Tuning a minibinder against a PI3K regulatory subunit

A tryptophan on a β-strand is the landmark of this site, which also takes in several tyrosines and a highly charged loop. The target is a phosphatidylinositol 3-kinase regulatory subunit alpha-like protein from Percomorphaceae, and the binder has 79 residues. Every structure and outcome here is a computed prediction, untested at the bench.

Target: MSSEGFQYRALYDYKKEREEDIDLHVGDMLLVSKGALLALGCSNGAEERPSEIGWLPGFNETTQEKGDFPGTYVEFVGRKRMSPPTPKPRPARPPSAASARTDSESEGE

Starting binder: QRRVSVKKTIPKRLLKRSGWRPLHVVVELKDGTKVFVRLSRENGKYVVTVVDSSGKVLAEVEEFRSDDKEVRIDEITLQ

At the outset, the binder's first helix and the following loop lie against the target's Trp55, while its third and fourth strands cover the target's Tyr12, Tyr14 and Tyr73. Each variant is built on, and compared with, the best design so far, the incumbent.

1. R21K and F36Y. The binder's loop residue Arg21 lies against the target's Trp55 and Arg18 and forms salt bridges with Asp21 and Asp68; Phe36, on the fourth strand, meets the target's Tyr12 and Tyr73. In the presence of these mutations, predicted binding is greatly diminished. The variant cannot be placed reliably, so we cannot tell which of these conservative changes is responsible.

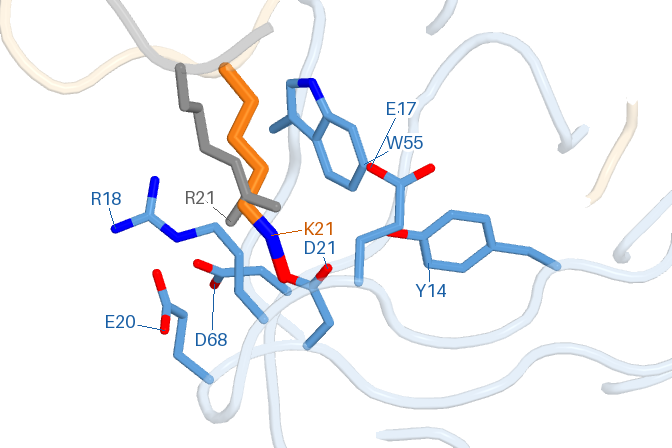
R21K beside the target's Arg18, Asp21, Trp55 and Asp68, with the old side chain gray, the new one orange and target residues blue. Each close-up shows one of several predicted models, with close polar atoms joined by dashes; the text goes by what most predictions agree on, which may be fewer bonds.

2. R21Y and R38K. Binder Arg21 pairs with the target's aspartates, and Arg38, on the fourth strand, with its Glu17. The mutations leave the modelled hold much looser. No trustworthy pose emerges. Tyrosine cannot form salt bridges and lysine has less reach than arginine; either could matter.

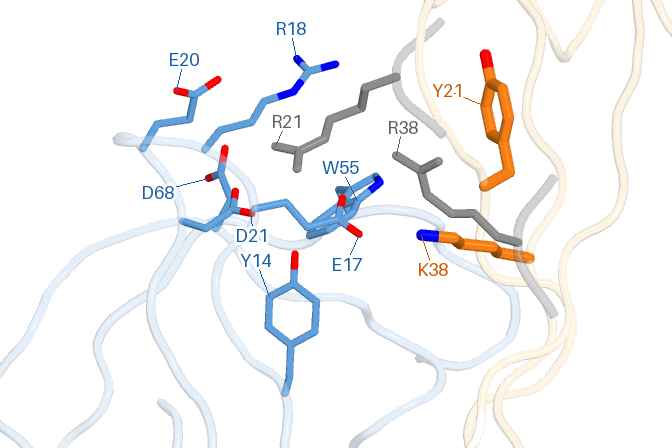
R21Y and R38K laid onto the earlier pose, near the target's Glu17, Asp21, Trp55 and Asp68.

3. K34P and L39I. Both are on the binder's fourth strand, where Lys34 rests against target Tyr12 and Leu39 makes no lasting contact. With these in place, the target is predicted to be engaged better, and the variant becomes the incumbent. Pro34 keeps the Tyr12 contact, and Ile39 stays clear. Binder His24 gains a hydrogen bond to target Tyr73, while binder Leu14 leaves target Glu52. Proline rings often sit well against aromatics, though Ile39 could contribute indirectly.

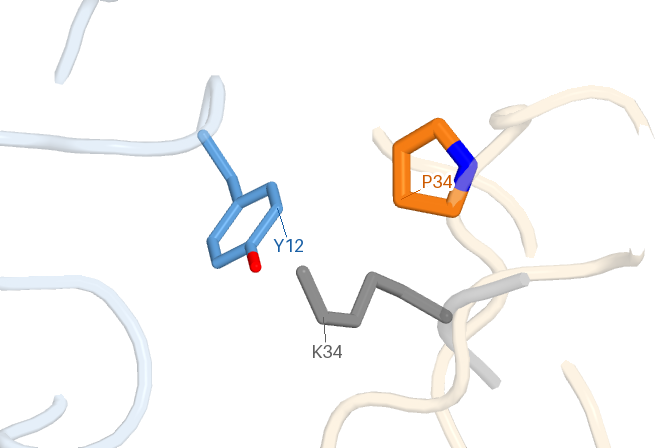
K34P beside the target's Tyr12.

4. F36P and G55N. Binder Phe36 lies against target Tyr12 and Tyr73, while Gly55, in a loop, has no steady partner. Predicted binding is greatly enhanced, and both mutations are carried forward. Pro36 only grazes Tyr73, but Asn55 hydrogen-bonds to the backbone of target Lys15. Binder His24 trades its Tyr73 hydrogen bond for packing against target Tyr14 and Glu17, and binder Leu14 returns to Glu52. The new backbone bond may help, as may a closer fit without the bulky phenyl ring.

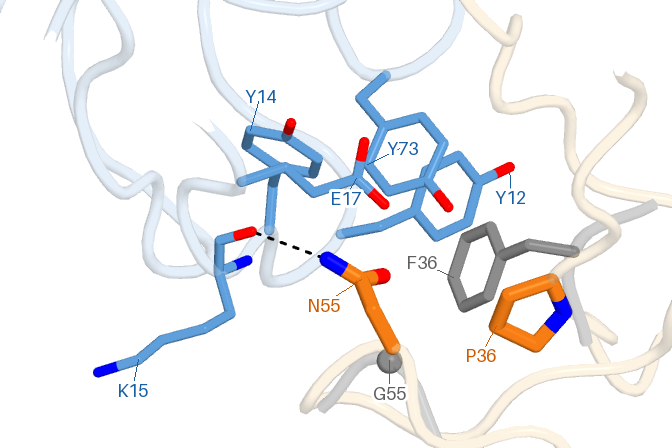
F36P and G55N with the target's Tyr12, Lys15 and Tyr73.

5. R38Y and S54Y. Binder Arg38 makes the salt bridge to target Glu17, and the loop residue Ser54 brushes target Lys15. This pair leaves the predicted hold far looser, with no dependable pose. Losing the charge opposite Glu17 is a plausible cause, but so is added bulk in the loop.

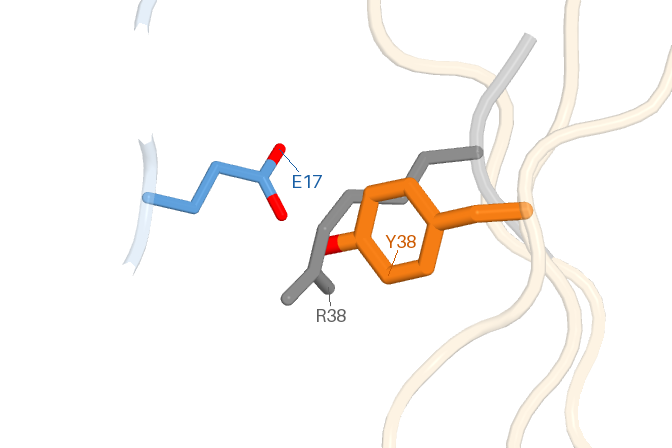
R38Y beside the target's Glu17.

6. P34K and S53K. Binder Pro34 sits against target Tyr12, and the loop residue Ser53 lightly contacts target Lys15. With the lysines in place, modelled engagement is worse than the incumbent's. Lys34 still meets Tyr12, and Lys53 skims target Asp13 and Lys15. The contacts explain little, but the result fits a preference for a rigid ring at position 34.

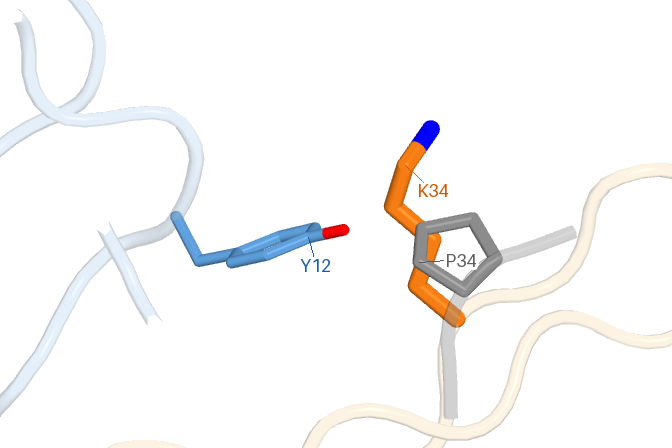
P34K beside the target's Tyr12.

7. S18Y and H24K. The binder's helical Ser18 grazes target Trp55. His24, on the third strand, nestles among the target's Tyr14, Glu17, Trp55 and Tyr73, hydrogen-bonding to Glu17 and, through its backbone, to Thr72. In their presence, computed binding drops sharply. Yet Tyr18 gains contacts with target Leu40 and Trp55, and Lys24 forms a salt bridge with Glu17. However, Lys24 loses Tyr14, and binder Asn55 swaps the target's Lys15 backbone for Glu17. A flat ring may suit this aromatic pocket better than a flexible chain.

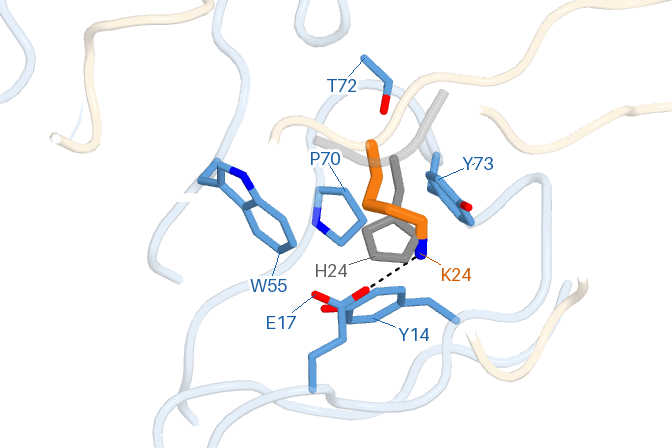
H24K among the target's Tyr14, Glu17, Trp55, Thr72 and Tyr73.

8. E28Y and N55V. Glu28, on the binder's third strand, just reaches target Tyr12, and Asn55 bonds to the backbone of target Lys15. The mutations leave the modelled grip much weaker. Tyr28 hydrogen-bonds to Tyr12, but Val55 has no steady contact. Valine's side chain cannot hydrogen-bond, so the lost backbone link is a reasonable suspect.

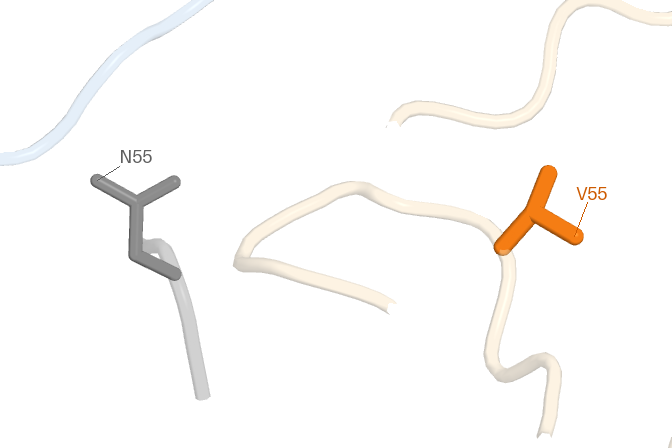
N55V, with the old binder laid onto the new pose and no target residue close enough to draw.

9. R21P and R38K. Binder Arg21 lies against target Trp55 and Arg18 and pairs with Asp21; Arg38 pairs with target Glu17. With these in place, predicted engagement is far worse, and the binder finds no settled position. Proline removes both charge and reach, and may distort the loop, though Lys38 could share the blame.

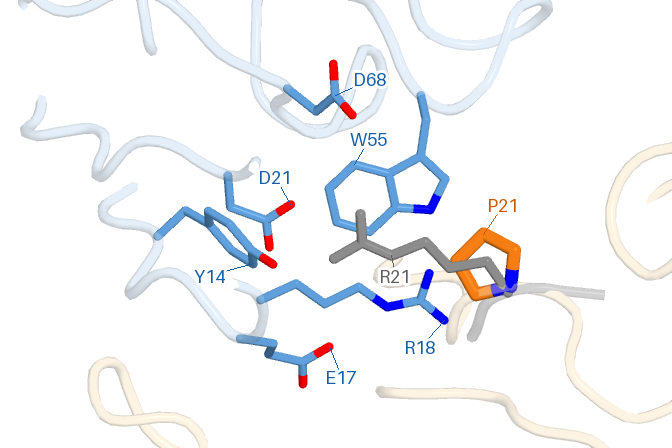
R21P laid onto the earlier pose, near the target's Arg18, Asp21 and Trp55.

10. L23I and S53K. Leu23, on the binder's third strand, skims target Gly54 and Trp55, and Ser53 skims target Lys15. Binding is predicted to be enhanced, and this becomes the incumbent. The new residues make the same light contacts, which leaves the gain unexplained; β-branched isoleucine may steady the strand. Since S53K appears here too, P34K looks the likelier culprit in variant 6.

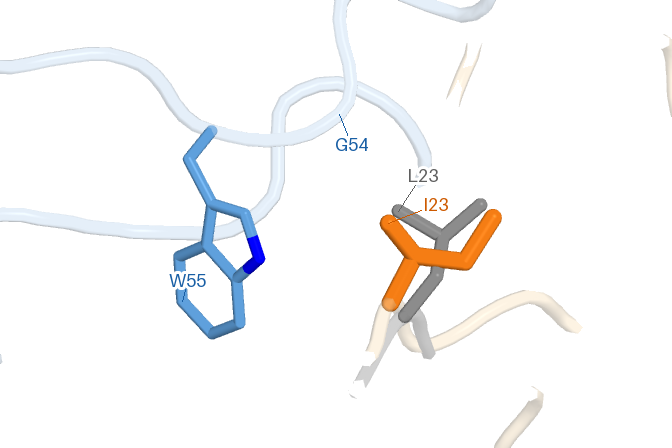
L23I beside the target's Gly54 and Trp55.

11. P22A and R38Y. The backbone of the binder's loop residue Pro22 hydrogen-bonds to target Trp55, and Arg38 pairs with target Glu17. These leave the computed hold much looser. As in variant 5, which shares R38Y, there is no reliable pose, which points toward the lost salt bridge.

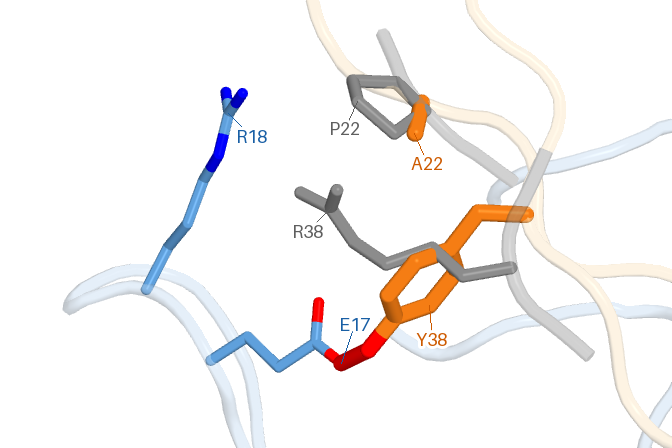
P22A and R38Y with the target's Glu17 and Arg18.

12. L14I and V26N. The binder's helical Leu14 covers target Glu52, Ile53 and Gly54; Val26, on the third strand, contacts target Tyr12 and Tyr73. With both in place, the target is engaged far less well in the model. Ile14 retains only Glu52, while Asn26 still meets both tyrosines. Poorer coverage of the loop, or a polar amide against aromatic rings, could account for it.

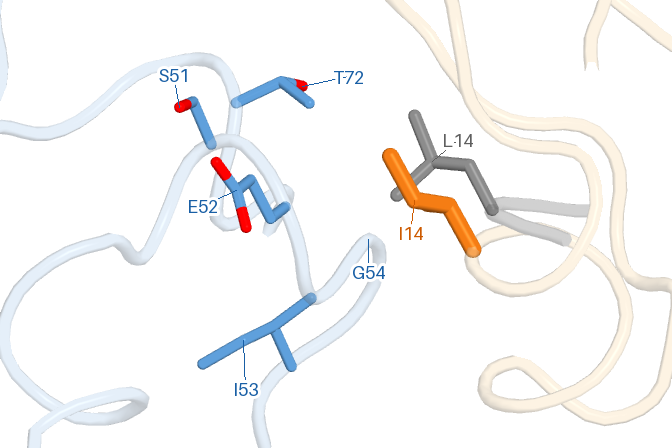
L14I beside the target's Glu52, Ile53 and Gly54.

13. L14Y and V26I. Again binder Leu14 starts against the target's Glu52–Gly54 stretch, and Val26 against its Tyr12 and Tyr73. Predicted binding is greatly diminished. Ile26 keeps both tyrosines, but Tyr14 holds only Glu52, and a new salt bridge from binder Arg13 to Glu52 does not compensate. Both replacements of Leu14 shed the same contacts, suggesting its shape matters, although position 26 changes each time too.

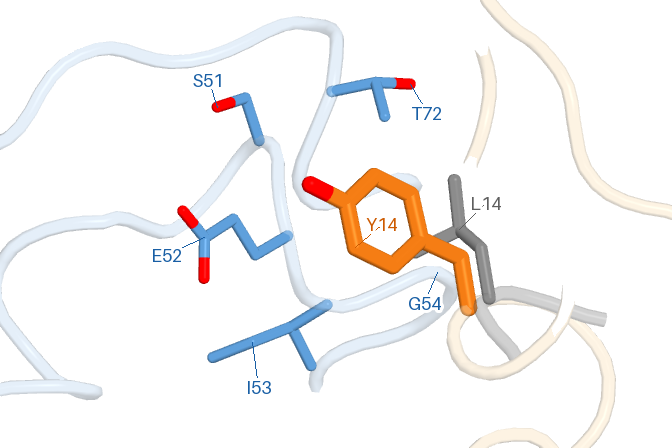
L14Y beside the target's Glu52, Ile53 and Gly54.

14. P36Q and R38E. Binder Pro36 grazes target Tyr73, and Arg38 pairs with target Glu17. The mutations leave the predicted hold far looser. Gln36 hydrogen-bonds to Tyr73 and the backbone of target Asp13, but Glu38 puts a negative charge beside Glu17. Binder His24 also loses target Trp55, and Pro34 loses target Tyr12. Repulsion and lost packing probably outweigh the new bonds.

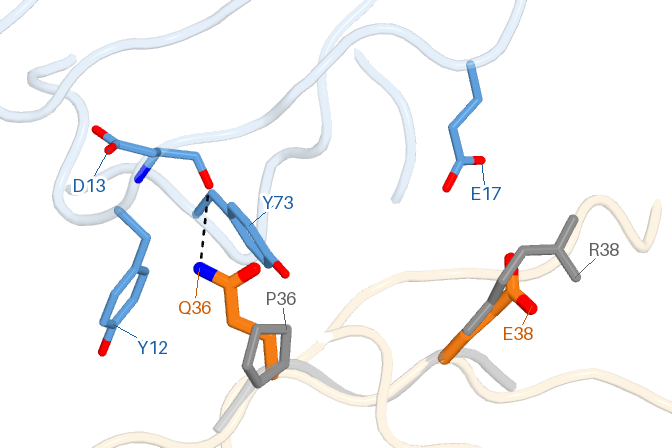
P36Q and R38E with the target's Asp13, Glu17 and Tyr73.

15. R17Y and R21Q. The binder's helical Arg17 brushes target Gly41, Cys42 and Glu52. Arg21 now pairs with target Glu17 and Asp21, and still lies against Arg18 and Trp55. With these in place, modelled engagement is much worse, and no convincing pose is found. Neutral glutamine cannot supply the salt bridges, which seems likelier to matter than Arg17's glancing contacts.

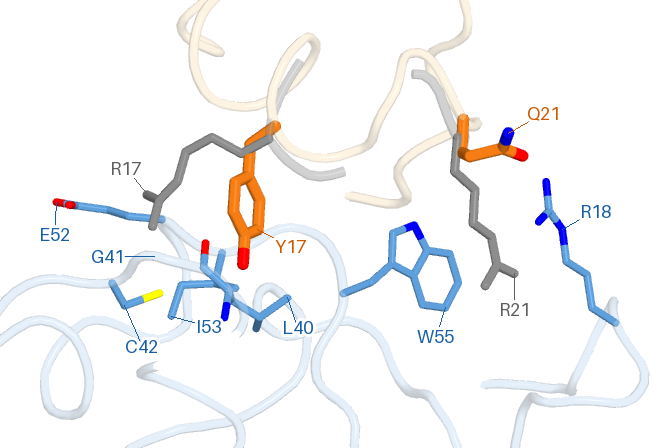
R21Q and R17Y laid onto the earlier pose, near the target's Arg18, Cys42, Glu52 and Trp55.

16. R17E and R21K. Binder Arg17 again starts at the interface's edge, and Arg21 between the target's Trp55 and its acidic loop. In their presence, predicted binding is essentially unaffected, and the incumbent stays. The new Glu17 makes no lasting contact, while Lys21 keeps target Trp55 and Arg18 and forms salt bridges with Glu20, Asp21 and Asp68. A long cation therefore seems sufficient here. That casts suspicion on F36Y in variant 1, although the background differs.

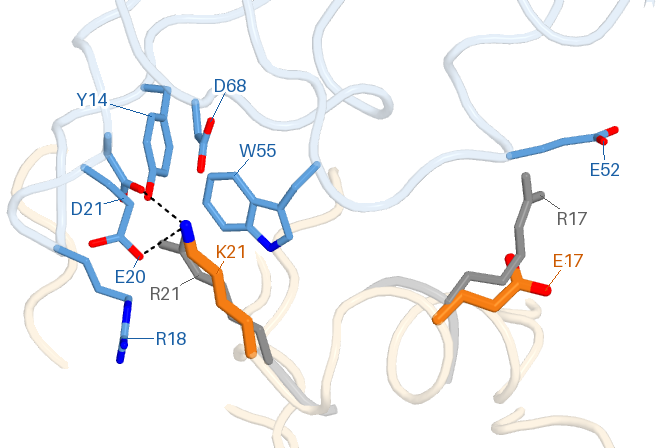
R21K and R17E with the target's Glu20, Asp21, Glu52, Trp55 and Asp68.

17. P22A and E28N. Binder Pro22 makes its backbone bond to target Trp55, and Glu28 now hydrogen-bonds to target Tyr12. The pair leaves the modelled hold looser. Ala22 keeps the backbone bond, whereas the shorter Asn28 only grazes Tyr12. That lost hydrogen bond, or a more flexible loop, may be the cost. The pose survives P22A, further implicating R38Y in variant 11.

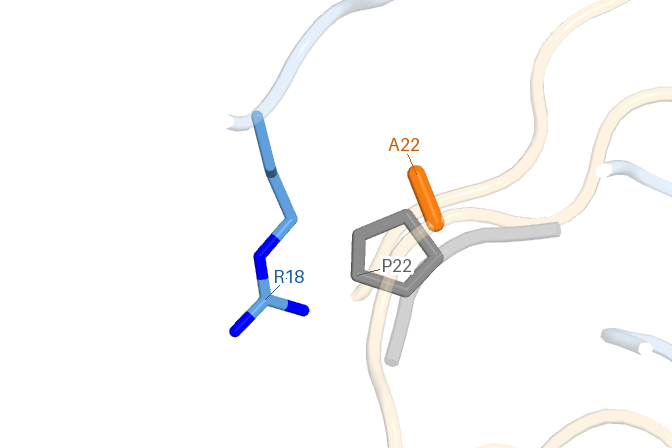
P22A near the target's Arg18.

18. I23S and E28M. Binder Ile23 lightly contacts target Gly54 and Trp55, and Glu28 bonds to target Tyr12. With these in place, predicted engagement is far worse, and the binder cannot be positioned with confidence. Serine may support the strand poorly, and methionine is a poor hydrogen-bond partner; the effects cannot be separated.

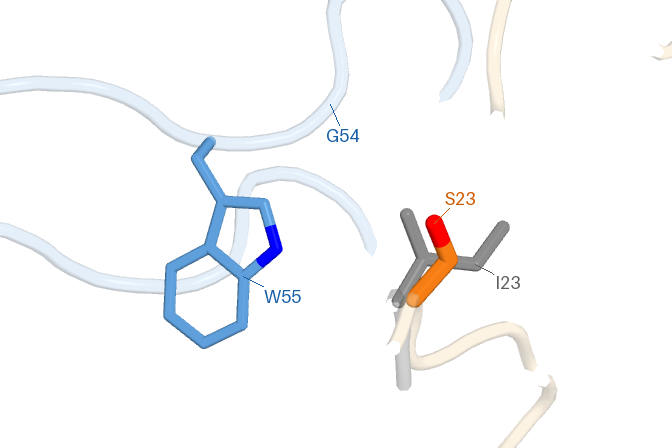
I23S beside the target's Gly54 and Trp55.

The best design is variant 10, carrying L23I, K34P, F36P, L39I, S53K and G55N. It is predicted to bind far better than the start, with a confidently modelled interface.

Final binder: QRRVSVKKTIPKRLLKRSGWRPIHVVVELKDGTPVPVRISRENGKYVVTVVDKSNKVLAEVEEFRSDDKEVRIDEITLQ

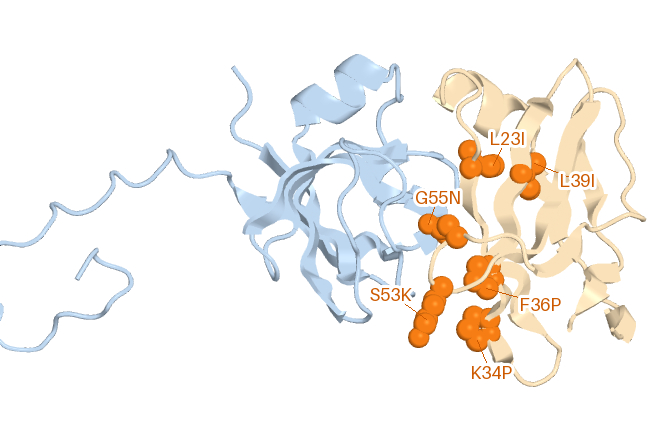
The final complex, with the target pale blue, the binder pale orange and side chains that differ from the start as orange spheres.

What does this target want? Mutations came in pairs, so individual assignments remain inferences. Facing its acidic loop, the predictions favor positive charge: arginine or lysine at binder position 21, lying against target Trp55, and arginine at 38, opposite target Glu17. Over the target's aromatics they favor compact side chains, namely binder His24, Val26, Pro34 and Pro36, with Ile23 alongside and Leu14 covering the target's Glu52–Gly54 stretch. Hydrogen bonds complete the interface, from the binder's Pro22 backbone to Trp55, its Glu28 to Tyr12, and its Asn55 to the Lys15 backbone.

The predictions argue against neutral residues at binder position 21, against replacing Arg38, especially with an acid, and against reshaping Leu14. They also discourage trading established contacts for new ones, since several variants gain hydrogen bonds or salt bridges and still fare much worse.